The target was a DUF600 domain-containing protein from Neisseria, and the sequence used may represent just one domain of it.

Target sequence: MKQGFFMIFEDYFSELQADMVSICLEYVQGKADKIYIYAAFEPRVSGAGCFFSVKGKLVQRHLVNQEIPEVNLDHQIQVLDILMEDLEKLNSICQKFNQPMPTEIKMIYDVKKNSLSANYQYNLILSSESGLLALPQDVEDAWFEEIKKQMEDN

Its binding site centred on an exposed strand, with a helix on one side and a largely hydrophobic loop leading into another helix on the other. The starting design was a minibinder of 64 residues.

Starting sequence: NLSSGGNVYFYYDGFKMLLKSPEAVENAIEILEERKKKAKGKKLEEIERVLKFLKKELEDYLAQ

Predicted complex (target, then binder):
Amino acid sequence: MKQGFFMIFEDYFSELQADMVSICLEYVQGKADKIYIYAAFEPRVSGAGCFFSVKGKLVQRHLVNQEIPEVNLDHQIQVLDILMEDLEKLNSICQKFNQPMPTEIKMIYDVKKNSLSANYQYNLILSSESGLLALPQDVEDAWFEEIKKQMEDN
Amino acid sequence: NLSSGGNVYFYYDGFKMLLKSPEAVENAIEILEERKKKAKGKKLEEIERVLKFLKKELEDYLAQ
């Protein structure tokens, strides 16, 4: 009965996460090793972006056609737009079910394994009591470099 | 936009962002002005375009 009639919060939340992965996967035409999605949602700022691993190399979204020539970079704006729409829908589902909205979501989708992992934060990352201290892309860039270093150490 | 009581969407450095108040727009301008000091070439051009847009949004809000 849970499946179609009594969908719970987690079902709606995970469907939206799957949509975020799906648009990134479509952008790279299924040819990435992994998809990394960063999303921030704070009272002052929201933002979303993504990057990819292709044949063991970490690649920024706007440069991925260097590794996957079939990719049309003009579509990357549509990817960002859909990620933000899904992020807003995630907030709406959290409000509807009286659940906390994460301030930060880091998602890693392994294409070959068809597996998704997600890490959530609920504390402010980009803001302090004095205001906004950083932009979402600052955290994504740090995460990109962290992953890149991990891959080089292996 | 800020003038209609709404939010400010913009693209910067490969990211889509939403600023949710005039205070947040002021904060973002401060952050970007600091980055502008160290930026060159295409990155500087992008920062200048975003600053121009954000400052106009704030200016229009304050004029109403």

The binder's second strand paired with the target's strand through backbone hydrogen bonds to S46 and A48. Its first strand reached target I77, L80 and D81, and its first helix lay along the target loop from G131 to L135. All structures and binding effects here were computed, so experiments might show something different.

The first trial made the mutation N27E in the binder's first helix, where the asparagine had rested against target G131 and L132 and hydrogen-bonded to the L132 backbone. In this binder, N27E boosted predicted binding, and the variant became the current lead. The glutamate kept those contacts and added a salt bridge to target R44, while binder K20 lost touch with target V45. Placing a negative charge near the arginine probably helped, whether or not the bridge itself was essential.

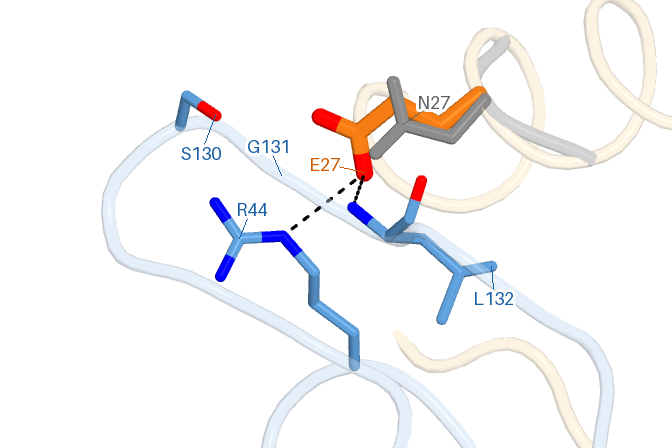
N27E with the old side chain in gray, the new one in orange, and target R44, S130, G131 and L132 in blue. Dashes in these pictures mark polar contacts in a single prediction; the description keeps to bonds found in a majority of the models.

K20R altered the loop after the binder's second strand. The lysine had lain against target P43 and R44 and hydrogen-bonded to S46 and the backbones of E42 and R44. The bottom line was that predicted binding was essentially unaffected, so the lysine stayed. Arginine preserved this network, touched target F41 and formed a salt bridge with target E88. Either long, positive side chain appeared to serve, and the extra contacts brought no evident benefit.

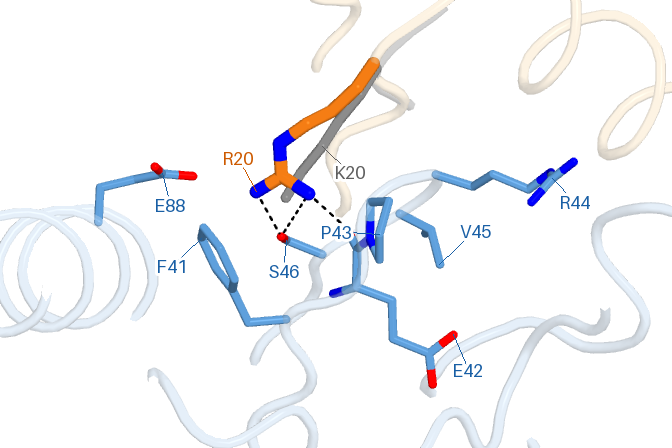
K20R beside target residues F41 through S46 and E88.

A28S replaced an alanine in the binder's first helix that had only grazed target L132 and L135. The binder bearing A28S was predicted to engage the target less tightly than the current lead, and it was set aside. Serine grazed the same leucines, so the contacts did not explain the loss. A small polar side chain may have suited these greasy neighbours poorly, or made the helix less stable.

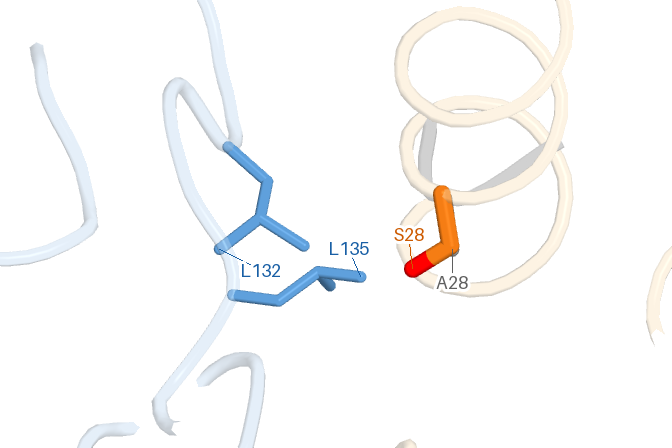
A28S near target L132 and L135.

Next came L18A, in the binder's second strand. The leucine had shared a backbone hydrogen bond with target S46 and packed against S46 and M84. With L18A, the binder's modelled hold on the target tightened, and the mutation joined N27E in the current lead. Alanine kept the backbone bond but gave up the packing. Elsewhere, binder Y9 gained packing and a hydrogen bond with target E88, and binder I31 lost contact with target L133. The smaller side chain may have let the neighbouring strand settle against the target's helix.

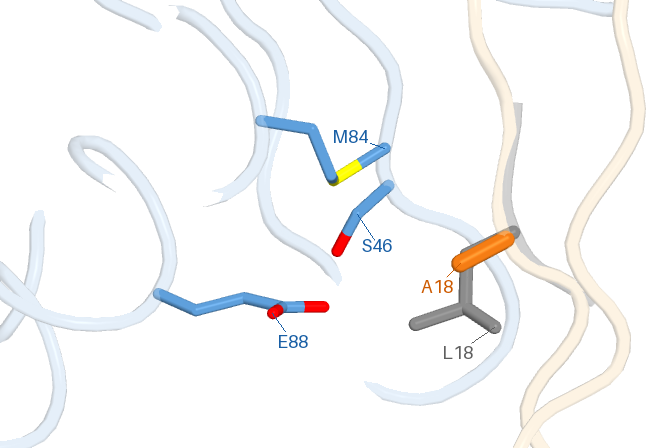
L18A with target S46, M84 and E88.

L32F put an aromatic ring in the binder's first helix, where leucine had made only glancing contact with target L135. In this binder, the mutation did not appreciably alter predicted binding and was not kept. The phenylalanine and binder R35 both packed against L135, and binder D13 gained a hydrogen bond to target Q137, but binder I31 lost target A134. The added bulk seemed to rearrange contacts without improving the overall fit.

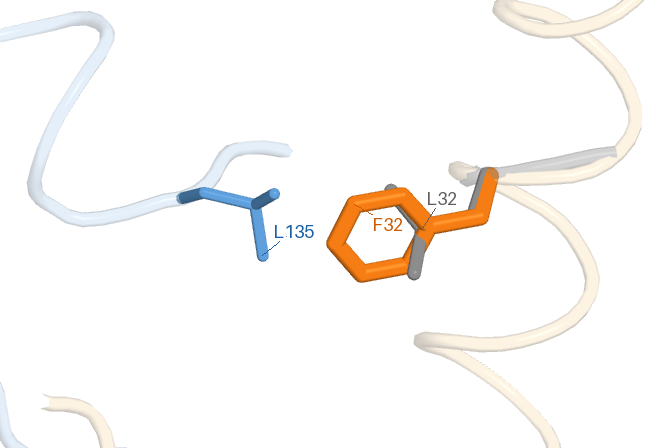
L32F next to target L135.

G14Y added a side chain to the loop between the binder's strands, where the glycine backbone had hydrogen-bonded to target R61. The computed verdict was binding about the same, and the glycine remained. Tyrosine retained the bond and leaned on target H62. Because the bond came from the backbone, it probably depended little on the side chain.

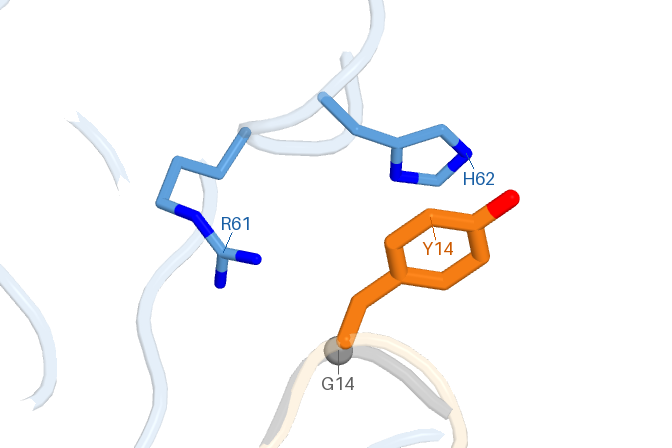
G14Y alongside target R61 and H62.

A28I returned to the binder's helical alanine, which in the current lead just brushed target L132. The variant was expected to engage the target about as tightly as the current lead, which stayed in place. Isoleucine packed against L132, and new contacts formed elsewhere, including binder A18 with target M84. However, binder M17 lost target L135 and binder I31 lost target A134. A larger hydrophobic residue apparently fitted, with gains and losses that may have cancelled.

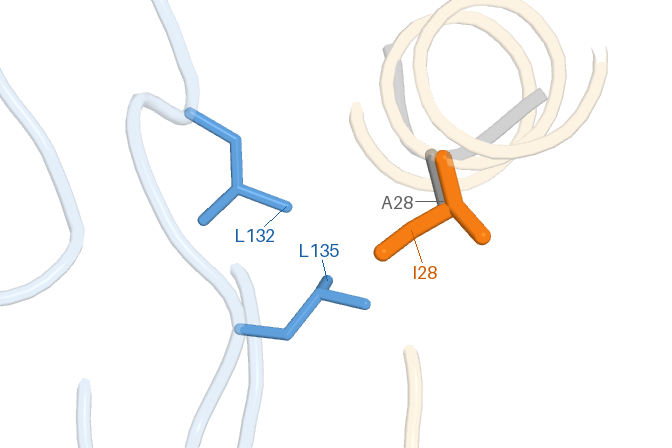
A28I with target L132 and L135.

E27D shortened the binder glutamate that had bridged to target R44, touched G131 and L132, and hydrogen-bonded to the L132 backbone. With E27D, the predicted hold on the target was essentially unchanged, and glutamate was retained. Aspartate kept the L132 interactions but lost G131 and the salt bridge, while binder K20 and I31 regained target V45 and L133, respectively. This suggested that an acidic residue here mattered more than a direct bridge, although the regained packing could also have compensated.

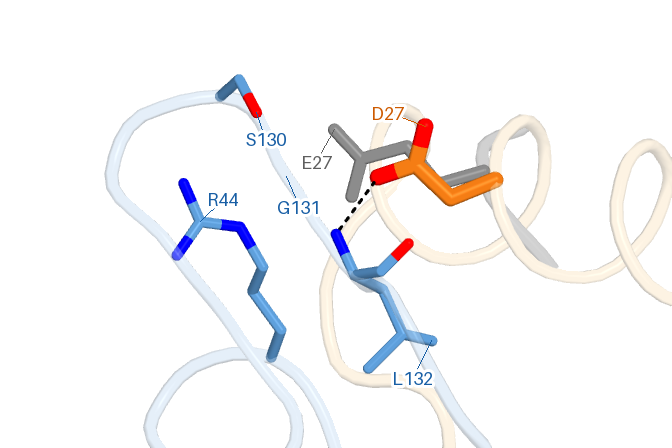
E27D near target R44, S130, G131 and L132.

R35P, further along the binder's first helix, replaced an arginine that had formed a salt bridge with target D138. In this binder, R35P made no clear difference to computed binding and was not carried forward. Proline had no lasting contact with the target, and binder K20 and I31 again picked up target V45 and L133. The bridge thus seemed dispensable, as charge pairs exposed to water often are.

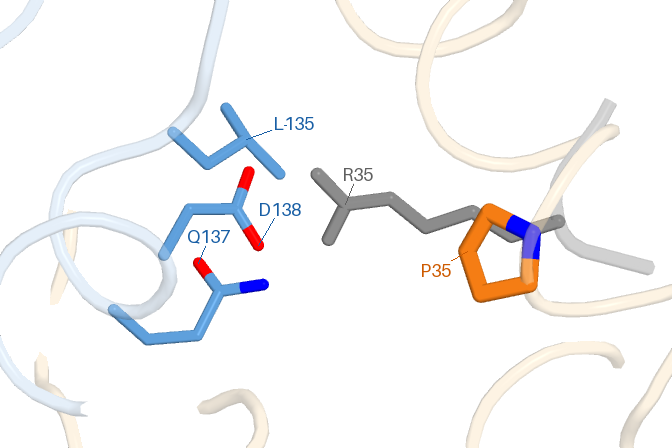
R35P with target L135, Q137 and D138.

F15H changed the binder's second strand where phenylalanine had nestled among target Y38, G47, A48, G49, P136, Q137 and E140. The upshot was no real change in predicted binding, and the current lead stood. Histidine packed against only G49, Q137 and E140, but it also hydrogen-bonded to E140. That polar interaction may have made up for the lost packing.

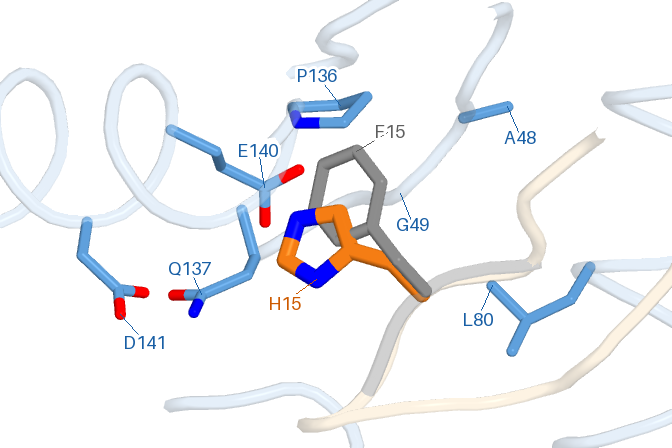
F15H among target A48, G49, L80, P136, Q137, E140 and D141.

K20Y exchanged the binder's loop lysine for an aromatic residue. In the current lead, the lysine had touched target F41, P43, R44 and S46, with hydrogen bonds to E42, R44 and S46. The binder bearing K20Y was predicted to engage the target far less tightly, and it was dropped. It adopted a different pose, with the tyrosine against target I77 and D81 and hydrogen-bonded to D81. A rigid, neutral ring probably could not sustain the network that flexible, positive lysine and arginine both made.

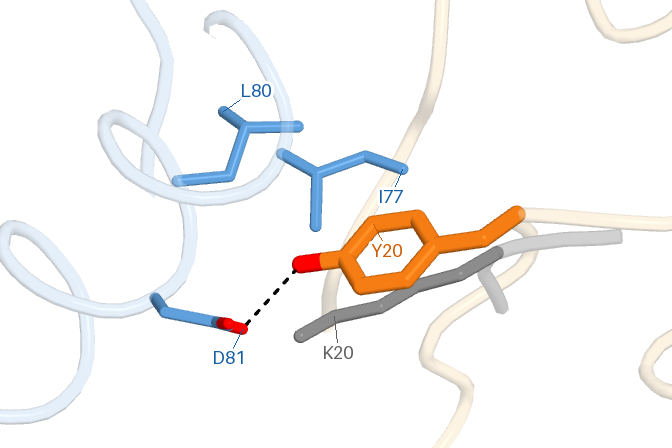
K20Y with target I77, L80 and D81, the earlier binder superimposed on the variant's pose.

A28Y placed a large ring at the binder alanine that had lightly touched target L132. With A28Y, the modelled grip stayed about the same, so alanine was kept. Tyrosine packed against target L132 and L135, while, among other shifts, binder Y12 and M17 lost their contacts with L135. Like isoleucine, it offered nonpolar surface that serine lacked, but it seemed partly to take over contacts that other residues had supplied.

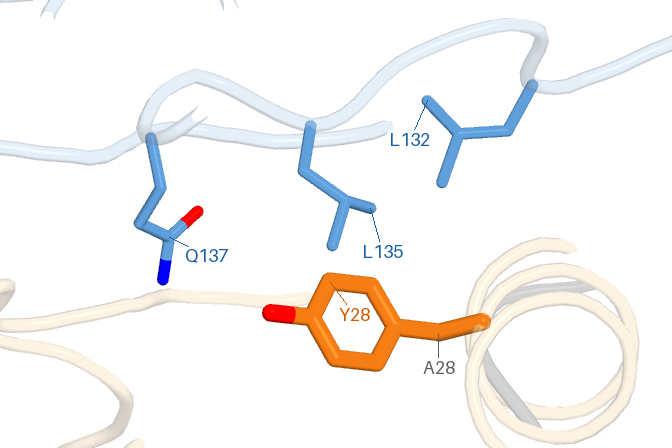
A28Y beside target L132, L135 and Q137.

F15L revisited the binder phenylalanine lodged between target Y38, the G47 to G49 strand segment, and P136, Q137 and E140. In this binder, F15L strengthened predicted binding, and it entered the current lead alongside N27E and L18A. Leucine kept all those partners except G47. Binder D13 and R35 gained hydrogen bonds to target Q137, and binder K20 regained target V45. A compact, nonplanar hydrophobic side chain may have fitted the pocket better than either ring, letting nearby residues settle.

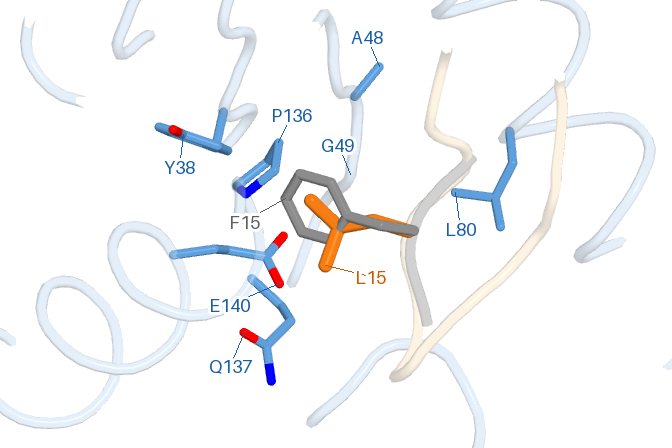
F15L among target Y38, A48, G49, L80, P136, Q137 and E140.

L32P substituted the binder's helical leucine, which by then packed against target L135. The bottom line on L32P was poorer predicted binding, and the leucine stayed. Proline scarcely reached L135, binder I31 lost target L132, and binder R35 lost its hydrogen bond to target Q137. Since phenylalanine had been tolerated, a likely cause was distortion of the helix by proline, which cannot donate a backbone hydrogen bond. That apparently mattered more here than at binder position 35.

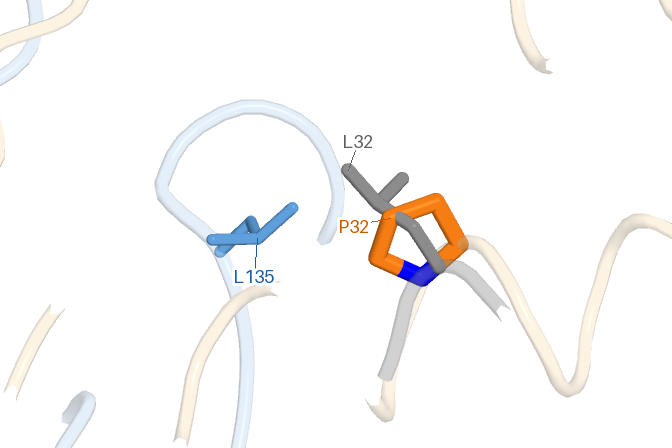
L32P next to target L135.

K16R lay in the binder's second strand. The lysine had paired its backbone with target A48, packed against L80, D81 and M84, and formed a salt bridge with D81. The variant was computed to engage the target about as tightly as the current lead and was not adopted. Arginine kept everything but the packing on D81, while binder L15 lost target G49. Both residues offered a nonpolar stem and a positive tip, which probably made them interchangeable.

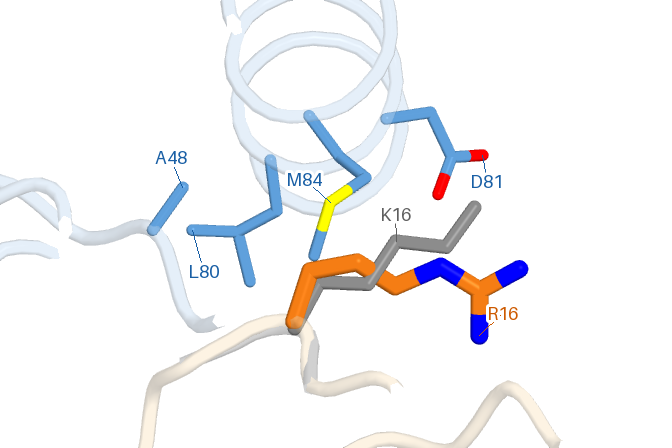
K16R with target A48, L80, D81 and M84.

Y11R changed the binder's first strand, where tyrosine had rested on target I77 and L80 and hydrogen-bonded to D81. With Y11R, the predicted hold was practically unchanged, and the tyrosine remained. Arginine still lay against I77 and L80 but made no bond to D81, and binder D13 lost its hydrogen bond to target Q137. Covering the hydrophobic patch may have counted for more than bonding to the aspartate.

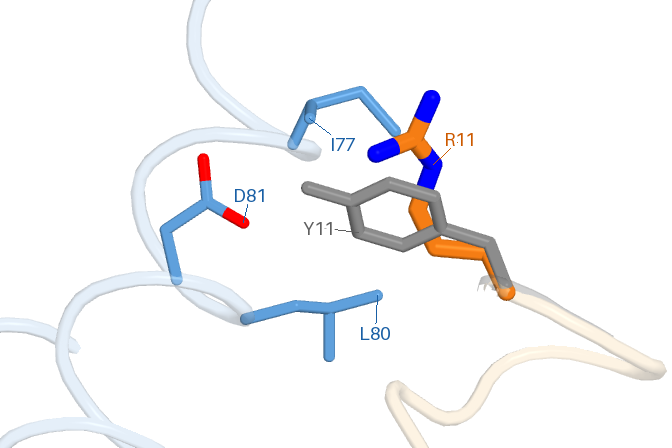
Y11R near target I77, L80 and D81.

The best design of the series combined F15L, L18A and N27E. It was predicted to bind far better than the starting design, and its interface was modelled with confidence.

Final sequence: NLSSGGNVYFYYDGLKMALKSPEAVEEAIEILEERKKKAKGKKLEEIERVLKFLKKELEDYLAQ

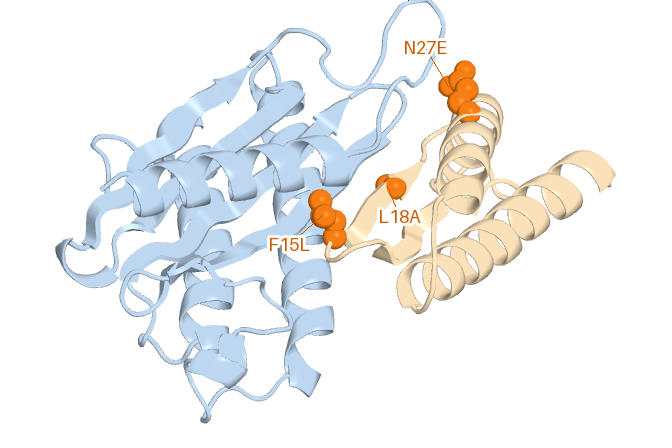
The whole final complex, with the target in pale blue, the binder in pale orange, and side chains that differ from the start as orange spheres.

Against this target, the predictions favored a binder strand that paired with target A48 and S46 through the backbone at positions 16 and 18. On that strand they preferred leucine to phenylalanine at 15, in the pocket by target Y38 and P136, and alanine to leucine at 18. Lysine or arginine served at binder position 16, facing target D81, and at 20, facing target E42 to S46. Binder position 11 accepted tyrosine or arginine over target I77 and L80. Along the binder's helix, the predictions favored an acidic residue at 27 near target R44, and nonpolar surface at 28 and 32, which together with binder I31 faced target L132 to L135.

The changes they disfavored in the binder were serine at 28, proline at 32 and, above all, tyrosine at 20. Extra bulk at binder positions 14, 28 and 32 added local contacts without improving predicted binding, whereas the preferred side chains at 15 and 18 were smaller than those they replaced.